User: A binder has to replace the water on a protein surface, covering greasy side chains while leaving polar groups with partners. How does that play out on this ATP-binding cassette domain-containing protein from Hyphomicrobiales, starting from a 75-residue minibinder?

Target: MSLNPAFTVARTLAEPLRQQNICPEGDIPERIRELMEKVELPRQLLDRRTTQLSGGQRQRVGIARALALEPEILIADEVTSALDVTIQAQVLGLFARLRRELSLTLILISHDLGVVRYLCEHVAVMQHGKLVEYGHTEDVLDRPQQAYTQELIAAIPKLSRRTSSGIQPGDTPLLAAGSKC

Starting binder: MEEESRSVRVTILYNGKTYTGRIGKNERIRGPTLGGFVARYDPEEDEFIFYDADDPDAVIAIPASFLRELAREFR

The predicted pose of the binder on its target:
Amino acid sequence: MSLNPAFTVARTLAEPLRQQNICPEGDIPERIRELMEKVELPRQLLDRRTTQLSGGQRQRVGIARALALEPEILIADEVTSALDVTIQAQVLGLFARLRRELSLTLILISHDLGVVRYLCEHVAVMQHGKLVEYGHTEDVLDRPQQAYTQELIAAIPKLSRRTSSGIQPGDTPLLAAGSKC
Amino acid sequence: MEEESRSVRVTILYNGKTYTGRIGKNERIRGPTLGGFVARYDPEEDEFIFYDADDPDAVIAIPASFLRELAREFR
Repeated sequence: MSLNPAFTVARTLAEPLRQQNICPEGDIPERIRELMEKVELPRQLLDRRTTQLSGGQRQRVGIARALALEPEILIADEVTSALDVTIQAQVLGLFARLRRELSLTLILISHDLGVVRYLCEHVAVMQHGKLVEYGHTEDVLDRPQQAYTQELIAAIPKLSRRTSSGIQPGDTPLLAAGSKC
Repeated sequence: MEEESRSVRVTILYNGKTYTGRIGKNERIRGPTLGGFVARYDPEEDEFIFYDADDPDAVIAIPASFLRELAREFR
């Protein structure tokens, strides 16, 4: 779906660079190596087909492909999928690093308040497609003002949370969008 | 009316799909596959809505007020 199974990793990353004229053809090999480094994948994977990768490796290739497009805003909807906490932690760490290094505005749609607290300085709480509450993450999550927000926080199983924000100063907004209606 | 035609490069990662486009100027986001997300502004809800014309369940709505507040915080 997101990755063409007939393509190698190298070709998967080269396609957006060519289609969008991001860089000269002669620079493509170096650009691809830079993308692999940004998502912490070894260069040895470049010759593999995407079907030969683990799920975590494919996810990182997909992120690298998105970064090849040089976005100013990256909107990521439930990209952690919530099935493997170890892989989620790795992807969250990658996003935190990329946000810091690339001057990228990241908007994350998530139901996981721990993820929001880890990555974000700002959060918007949504219900039925409408904004219910907005503010700094710590204010909204620790001192919710709206009944829906209070119920949402109270319904979540208690997670062991880092209470320091640890969140990058800067520009990464995170949006807690409600589920589809 | 030049301010209304400003655009920003946006990429969306949704359900394993990657979509790229601009918001504001041409009101469309296209993925590397046929179809892509379409972006539009809904004035009744004051939202930017991103949806895949080929997948009715692929809808993302972001309040414009959220984006405007965020822009103030970082400008």

Reply: Each candidate is compared with the template, the best design so far. All structures and binding effects here are model predictions, not experimental findings.

User: What comes of changing binder Val10 to Asn, in the first strand, and Asp57 to Tyr, in a loop?

Reply: The candidate ranks worse. Neither it nor the starting design has a reliably modelled position on the target, so contacts cannot explain the difference. The starting design remains the template.

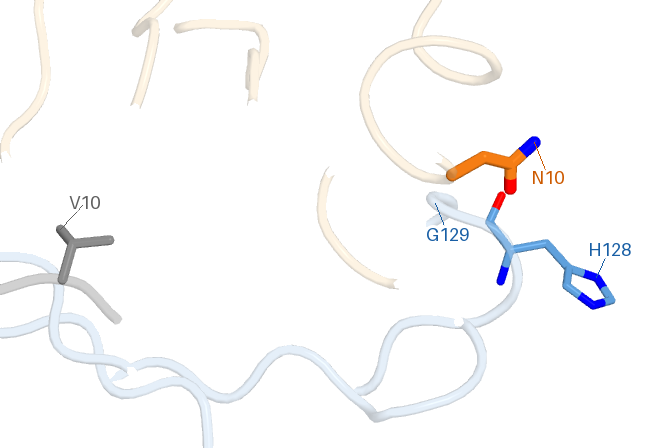
Val10 to Asn near target His128 and Gly129, with the old binder overlaid on the new pose (old side chain gray, new orange, target residues blue). Each close-up shows one of several predicted models, with close polar atoms joined by dashes; the text follows the consensus of the predictions, so the two can differ.

User: And Arg72 to Tyr, in a loop near the binder's end?

Reply: Computed binding goes up, making this the template. Where no dependable pose existed before, Tyr72 now lies against target Ile73 and Thr105 and hydrogen-bonds to the threonine. A ring tipped with a hydroxyl plausibly suits this partly greasy, partly polar spot.

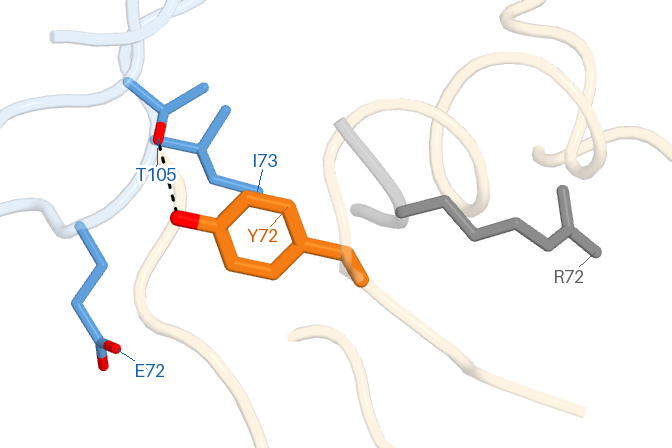
Arg72 to Tyr with target Glu72, Ile73 and Thr105, the old binder overlaid on the new pose.

User: What about Glu69 to Met, in the binder's helix?

Reply: It ranks far better and is carried forward. The glutamate touches only target Tyr134, whereas methionine also reaches His122 and Gly135. A flexible, uncharged chain can probably settle against these rings without the cost of stripping water from a carboxylate.

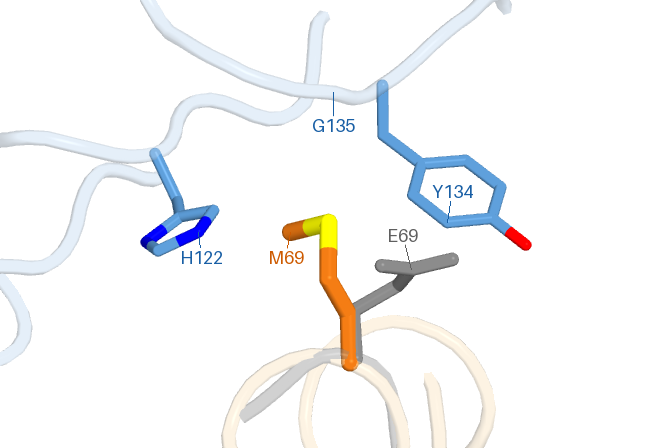
Glu69 to Met with target His122, Tyr134 and Gly135.

User: How does Pro63 to Phe, in the fifth strand, fare?

Reply: Computed binding goes down sharply. The proline rests against target Met126 and Leu131, but with phenylalanine the binder has no trustworthy placement. The larger ring may not fit, or proline's backbone constraint may be needed just before the helix. Pro63 stays.

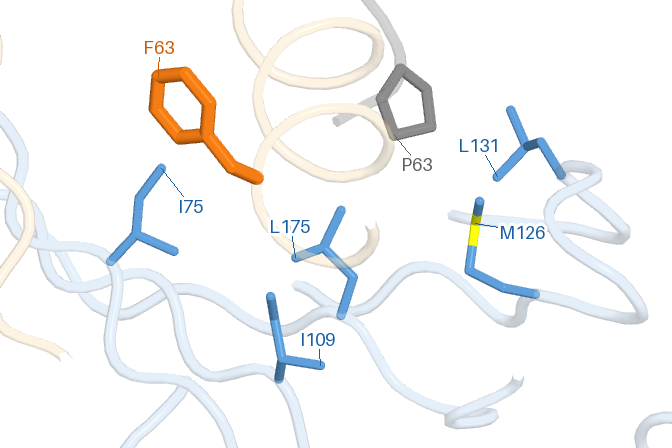
Pro63 to Phe, overlaid on the earlier pose, with target Ile75, Ile109, Met126, Leu131 and Leu175.

User: Suppose Thr18 to Val, in the second strand, comes with Leu70 to Phe, in the helix?

Reply: That pair ranks far worse and is dropped. Valine still touches target Ala66 but lacks the threonine's hydrogen bond to target Arg65. Phe70 keeps target His122 and Ala177 while trading Ile107 for Thr105, and binder Met69 loses target Gly135. The missing hydroxyl, the bulkier ring or both could be responsible.

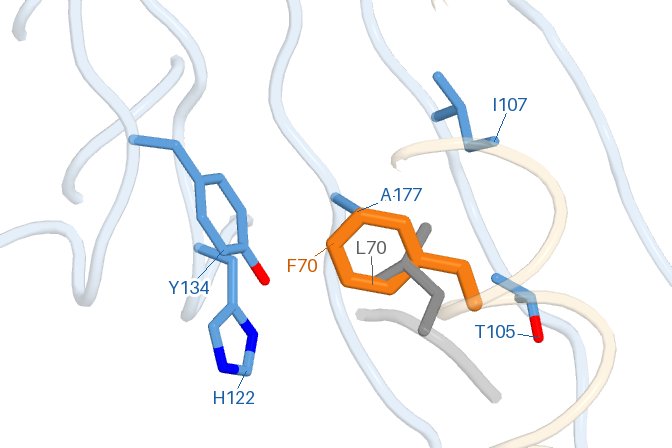
Leu70 to Phe with target Thr105, Ile107, His122, Tyr134 and Ala177.

User: Back in the first strand, what does Arg9 to Tyr do?

Reply: Computed binding goes down, so Arg9 stays. Arginine hydrogen-bonds to the backbone of target Glu70, and its own backbone pairs with target Glu72 and Ile73. Tyrosine leans on target Leu69 and Pro71 but keeps only the Glu72 pairing. The lost bonds seem to outweigh new contacts, including those binder Thr11 and Tyr72 gain.

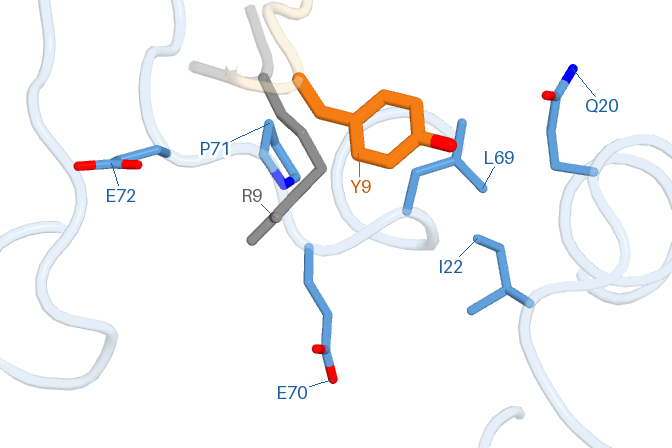
Arg9 to Tyr with target Gln20, Ile22, Leu69, Glu70, Pro71 and Glu72.

User: And Thr11 to Val, along the same strand?

Reply: The ranking is about level, and the template stands. Valine preserves the backbone bonds to target Ile73 and Ile75 and the contacts with Ala66, Pro71 and Leu74, adding Leu69. The two side chains have similar branched shapes, which suggests that shape matters more here than the hydroxyl.

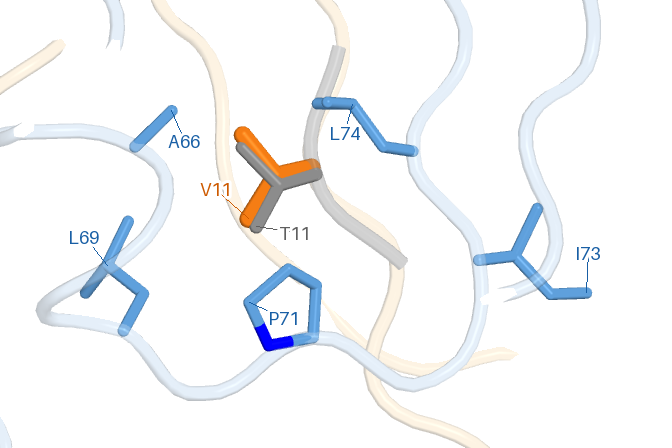
Thr11 to Val with target Ala66, Leu69, Pro71, Ile73 and Leu74.

User: What happens with Met69 to Gln together with Tyr72 to Glu?

Reply: A large drop in computed binding rules this candidate out. No credible pose remains to replace the methionine's contacts around target Tyr134 or the tyrosine's with target Ile73 and Thr105. Both replacements are more polar and probably cover these surfaces poorly, though their effects cannot be separated.

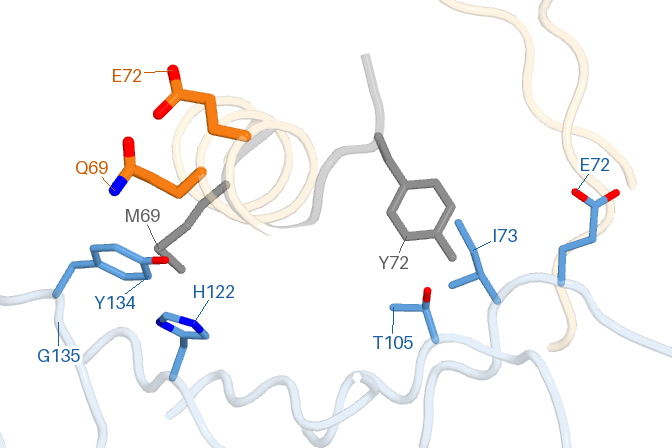
Met69 to Gln and Tyr72 to Glu with target Glu72, Ile73, Thr105, His122, Tyr134 and Gly135.

User: How about Val38 to Arg and Glu47 to Gln, in the third and fourth strands?

Reply: Together they rank better, and both enter the template. Position 38 has no lasting target contact either way. Glu47 only grazes target Gly129, while glutamine hydrogen-bonds to its backbone; an amide can donate a hydrogen bond where a carboxylate cannot. Binder Ile60 also gains target Ile75, and binder Tyr72 gains target Glu72. Neither substitution can be credited alone.

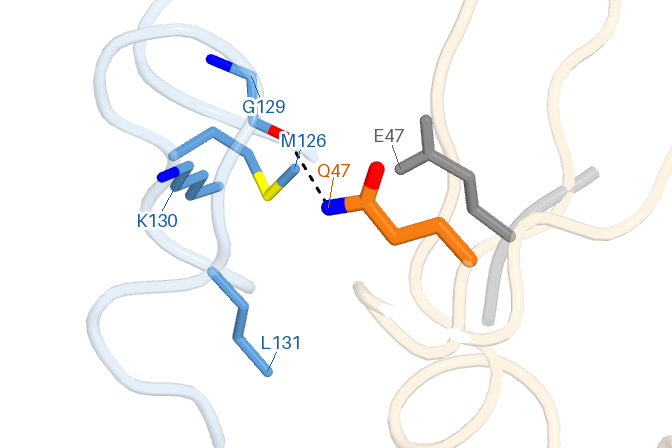
Glu47 to Gln with target Met126, Gly129, Lys130 and Leu131.

User: What of Thr11 to Arg with Leu13 to Glu, both in the first strand?

Reply: This candidate ranks far worse and is set aside, although both positions keep their backbone pairing. Arg11 hydrogen-bonds to the backbone of target Arg65 but brings like charges close. Leu13 touches target Met1, Ala66, Leu74, Ala76 and Val79, of which glutamate retains only Ala66. Repulsion and lost hydrophobic contact may both contribute.

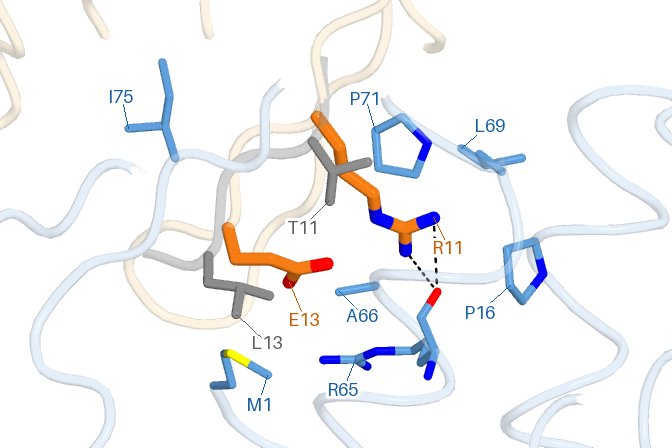
Thr11 to Arg and Leu13 to Glu with target Met1, Pro16, Arg65, Ala66, Leu69, Pro71 and Ile75.

User: And Val8 to Arg, earlier in that strand?

Reply: Computed binding is essentially unchanged, so Val8 remains. Valine touches target Glu72 and Ile73; arginine gives up Ile73 and forms a salt bridge with Glu72. Binder Tyr72 meanwhile loses its hold on that glutamate, so the gains and losses may cancel.

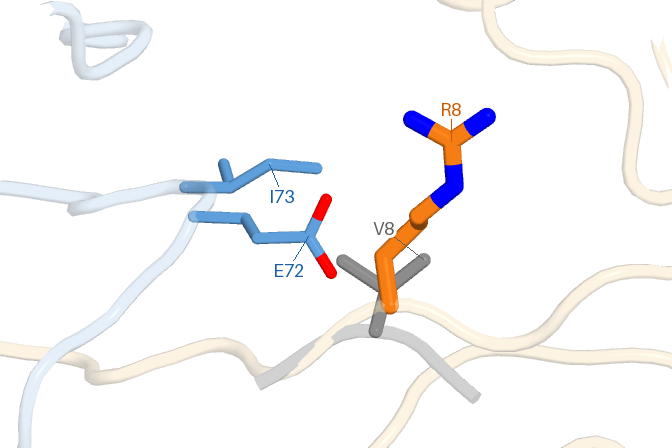
Val8 to Arg with target Glu72 and Ile73.

User: What follows from Leu13 to Met, plus Asn15 to Asp in the adjoining loop?

Reply: The candidate ranks about the same and is not adopted. Methionine keeps the backbone pairing and target Ala66, Leu74 and Val79, exchanging Met1 and Ala76 for Ile63. Neither residue at 15 engages the target consistently. This hydrophobic patch apparently accepts another greasy chain of similar size.

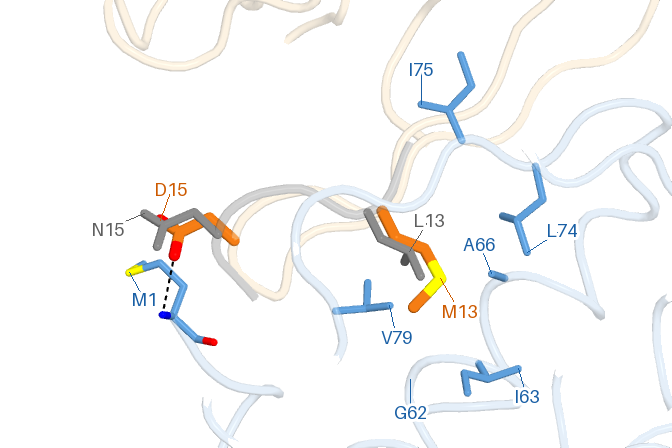
Leu13 to Met and Asn15 to Asp with target Met1, Gly62, Ile63, Ala66, Leu74, Ile75 and Val79.

User: How does Gln47 to Met compare?

Reply: There is little change in computed binding, and Gln47 is kept. The hydrogen bond to target Gly129 gives way to contact with target Met126, Lys130 and Leu131. Nonpolar contact seems able to stand in for that bond.

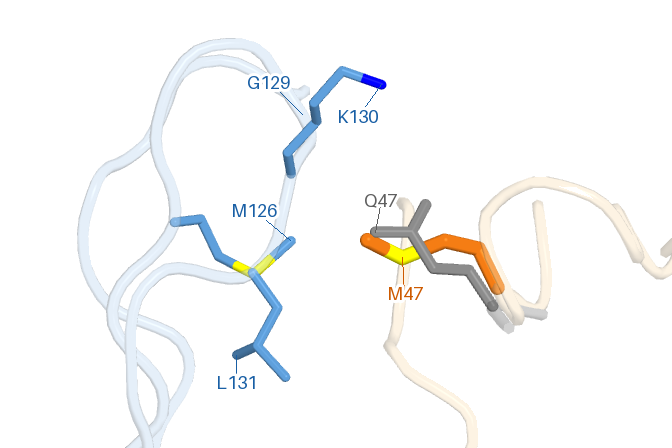
Gln47 to Met with target Met126, Gly129, Lys130 and Leu131.

User: And Tyr72 to Gln?

Reply: Down goes computed binding, by a wide margin. Tyrosine hydrogen-bonds to target Glu72 and Thr105 and lies against both and Ile73, whereas glutamine makes no persistent contact. A new salt bridge from binder Arg9 to target Glu72 does not make up the loss. The ring's surface and reach probably matter, so Tyr72 stays.

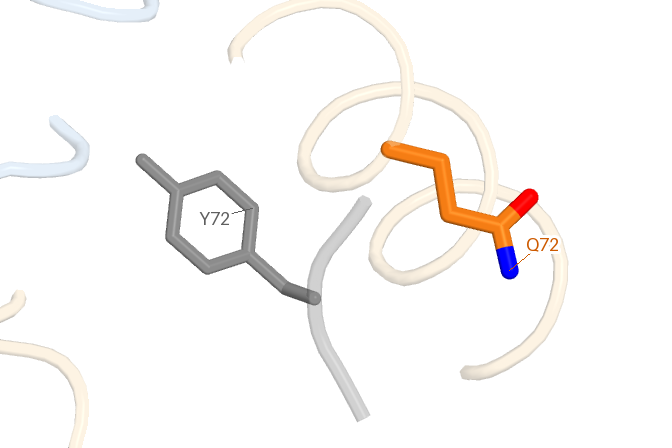
Tyr72 to Gln, with the old binder overlaid on the new pose and no target residue near enough to draw.

User: What does Asp57 to Asn do in its loop?

Reply: It ranks roughly even with the template, which is retained. Aspartate touches target Pro169 and asparagine does not, and binder Ile60 loses target Ile75. Neither contact appears essential.

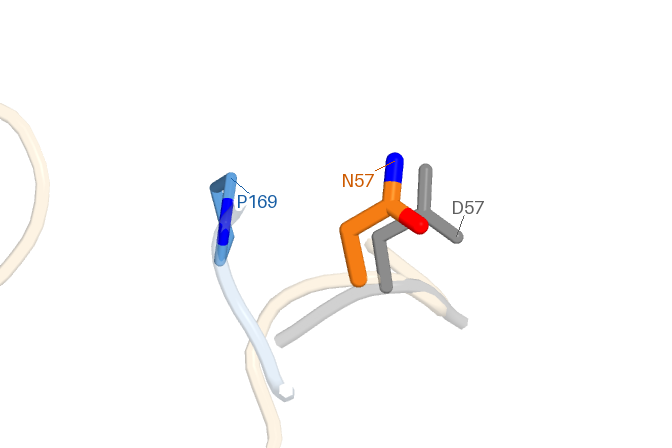
Asp57 to Asn with target Pro169.

User: Which design comes out best overall?

Reply: The one carrying Val38 to Arg, Glu47 to Gln, Glu69 to Met and Arg72 to Tyr. It ranks far better than the start, and its interface is predicted with confidence.

Final binder: MEEESRSVRVTILYNGKTYTGRIGKNERIRGPTLGGFRARYDPEEDQFIFYDADDPDAVIAIPASFLRMLAYEFR

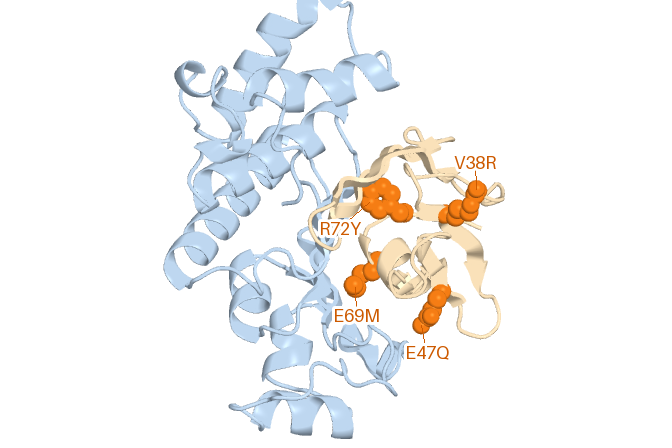
The final complex, with the target pale blue, the binder pale orange and side chains that differ from the start as orange spheres.

User: So what does this target want from a binder?

Reply: The predictions favor a strand paired backbone to backbone with target Glu72 through Asp77, using binder positions 9, 11 and 13. They prefer arginine to tyrosine at 9, and accept a small branched residue at 11 and leucine or methionine at 13.

They also favor hydrophobic cover for the target's strands. Binder Val10, Ile12, Phe50, Ile60 and Ile62 gather around target Ile75, while Pro63 meets target Met126 and Leu131. From the helix, Phe66, Met69 and Leu70 surround target His122, and just beyond it Tyr72 supplies a ring and hydroxyl at target Thr105. Methionine at 69 and tyrosine at 72 have the clearest individual support. Positions 8, 47 and 57 allow some choice.

The changes to avoid are phenylalanine at 63, glutamate at 69, and arginine or glutamine at 72. Judged only in pairs, the predictions also disfavor charges at 11 and 13, valine at 18 with phenylalanine at 70, and polar replacements for Met69 and Tyr72 together.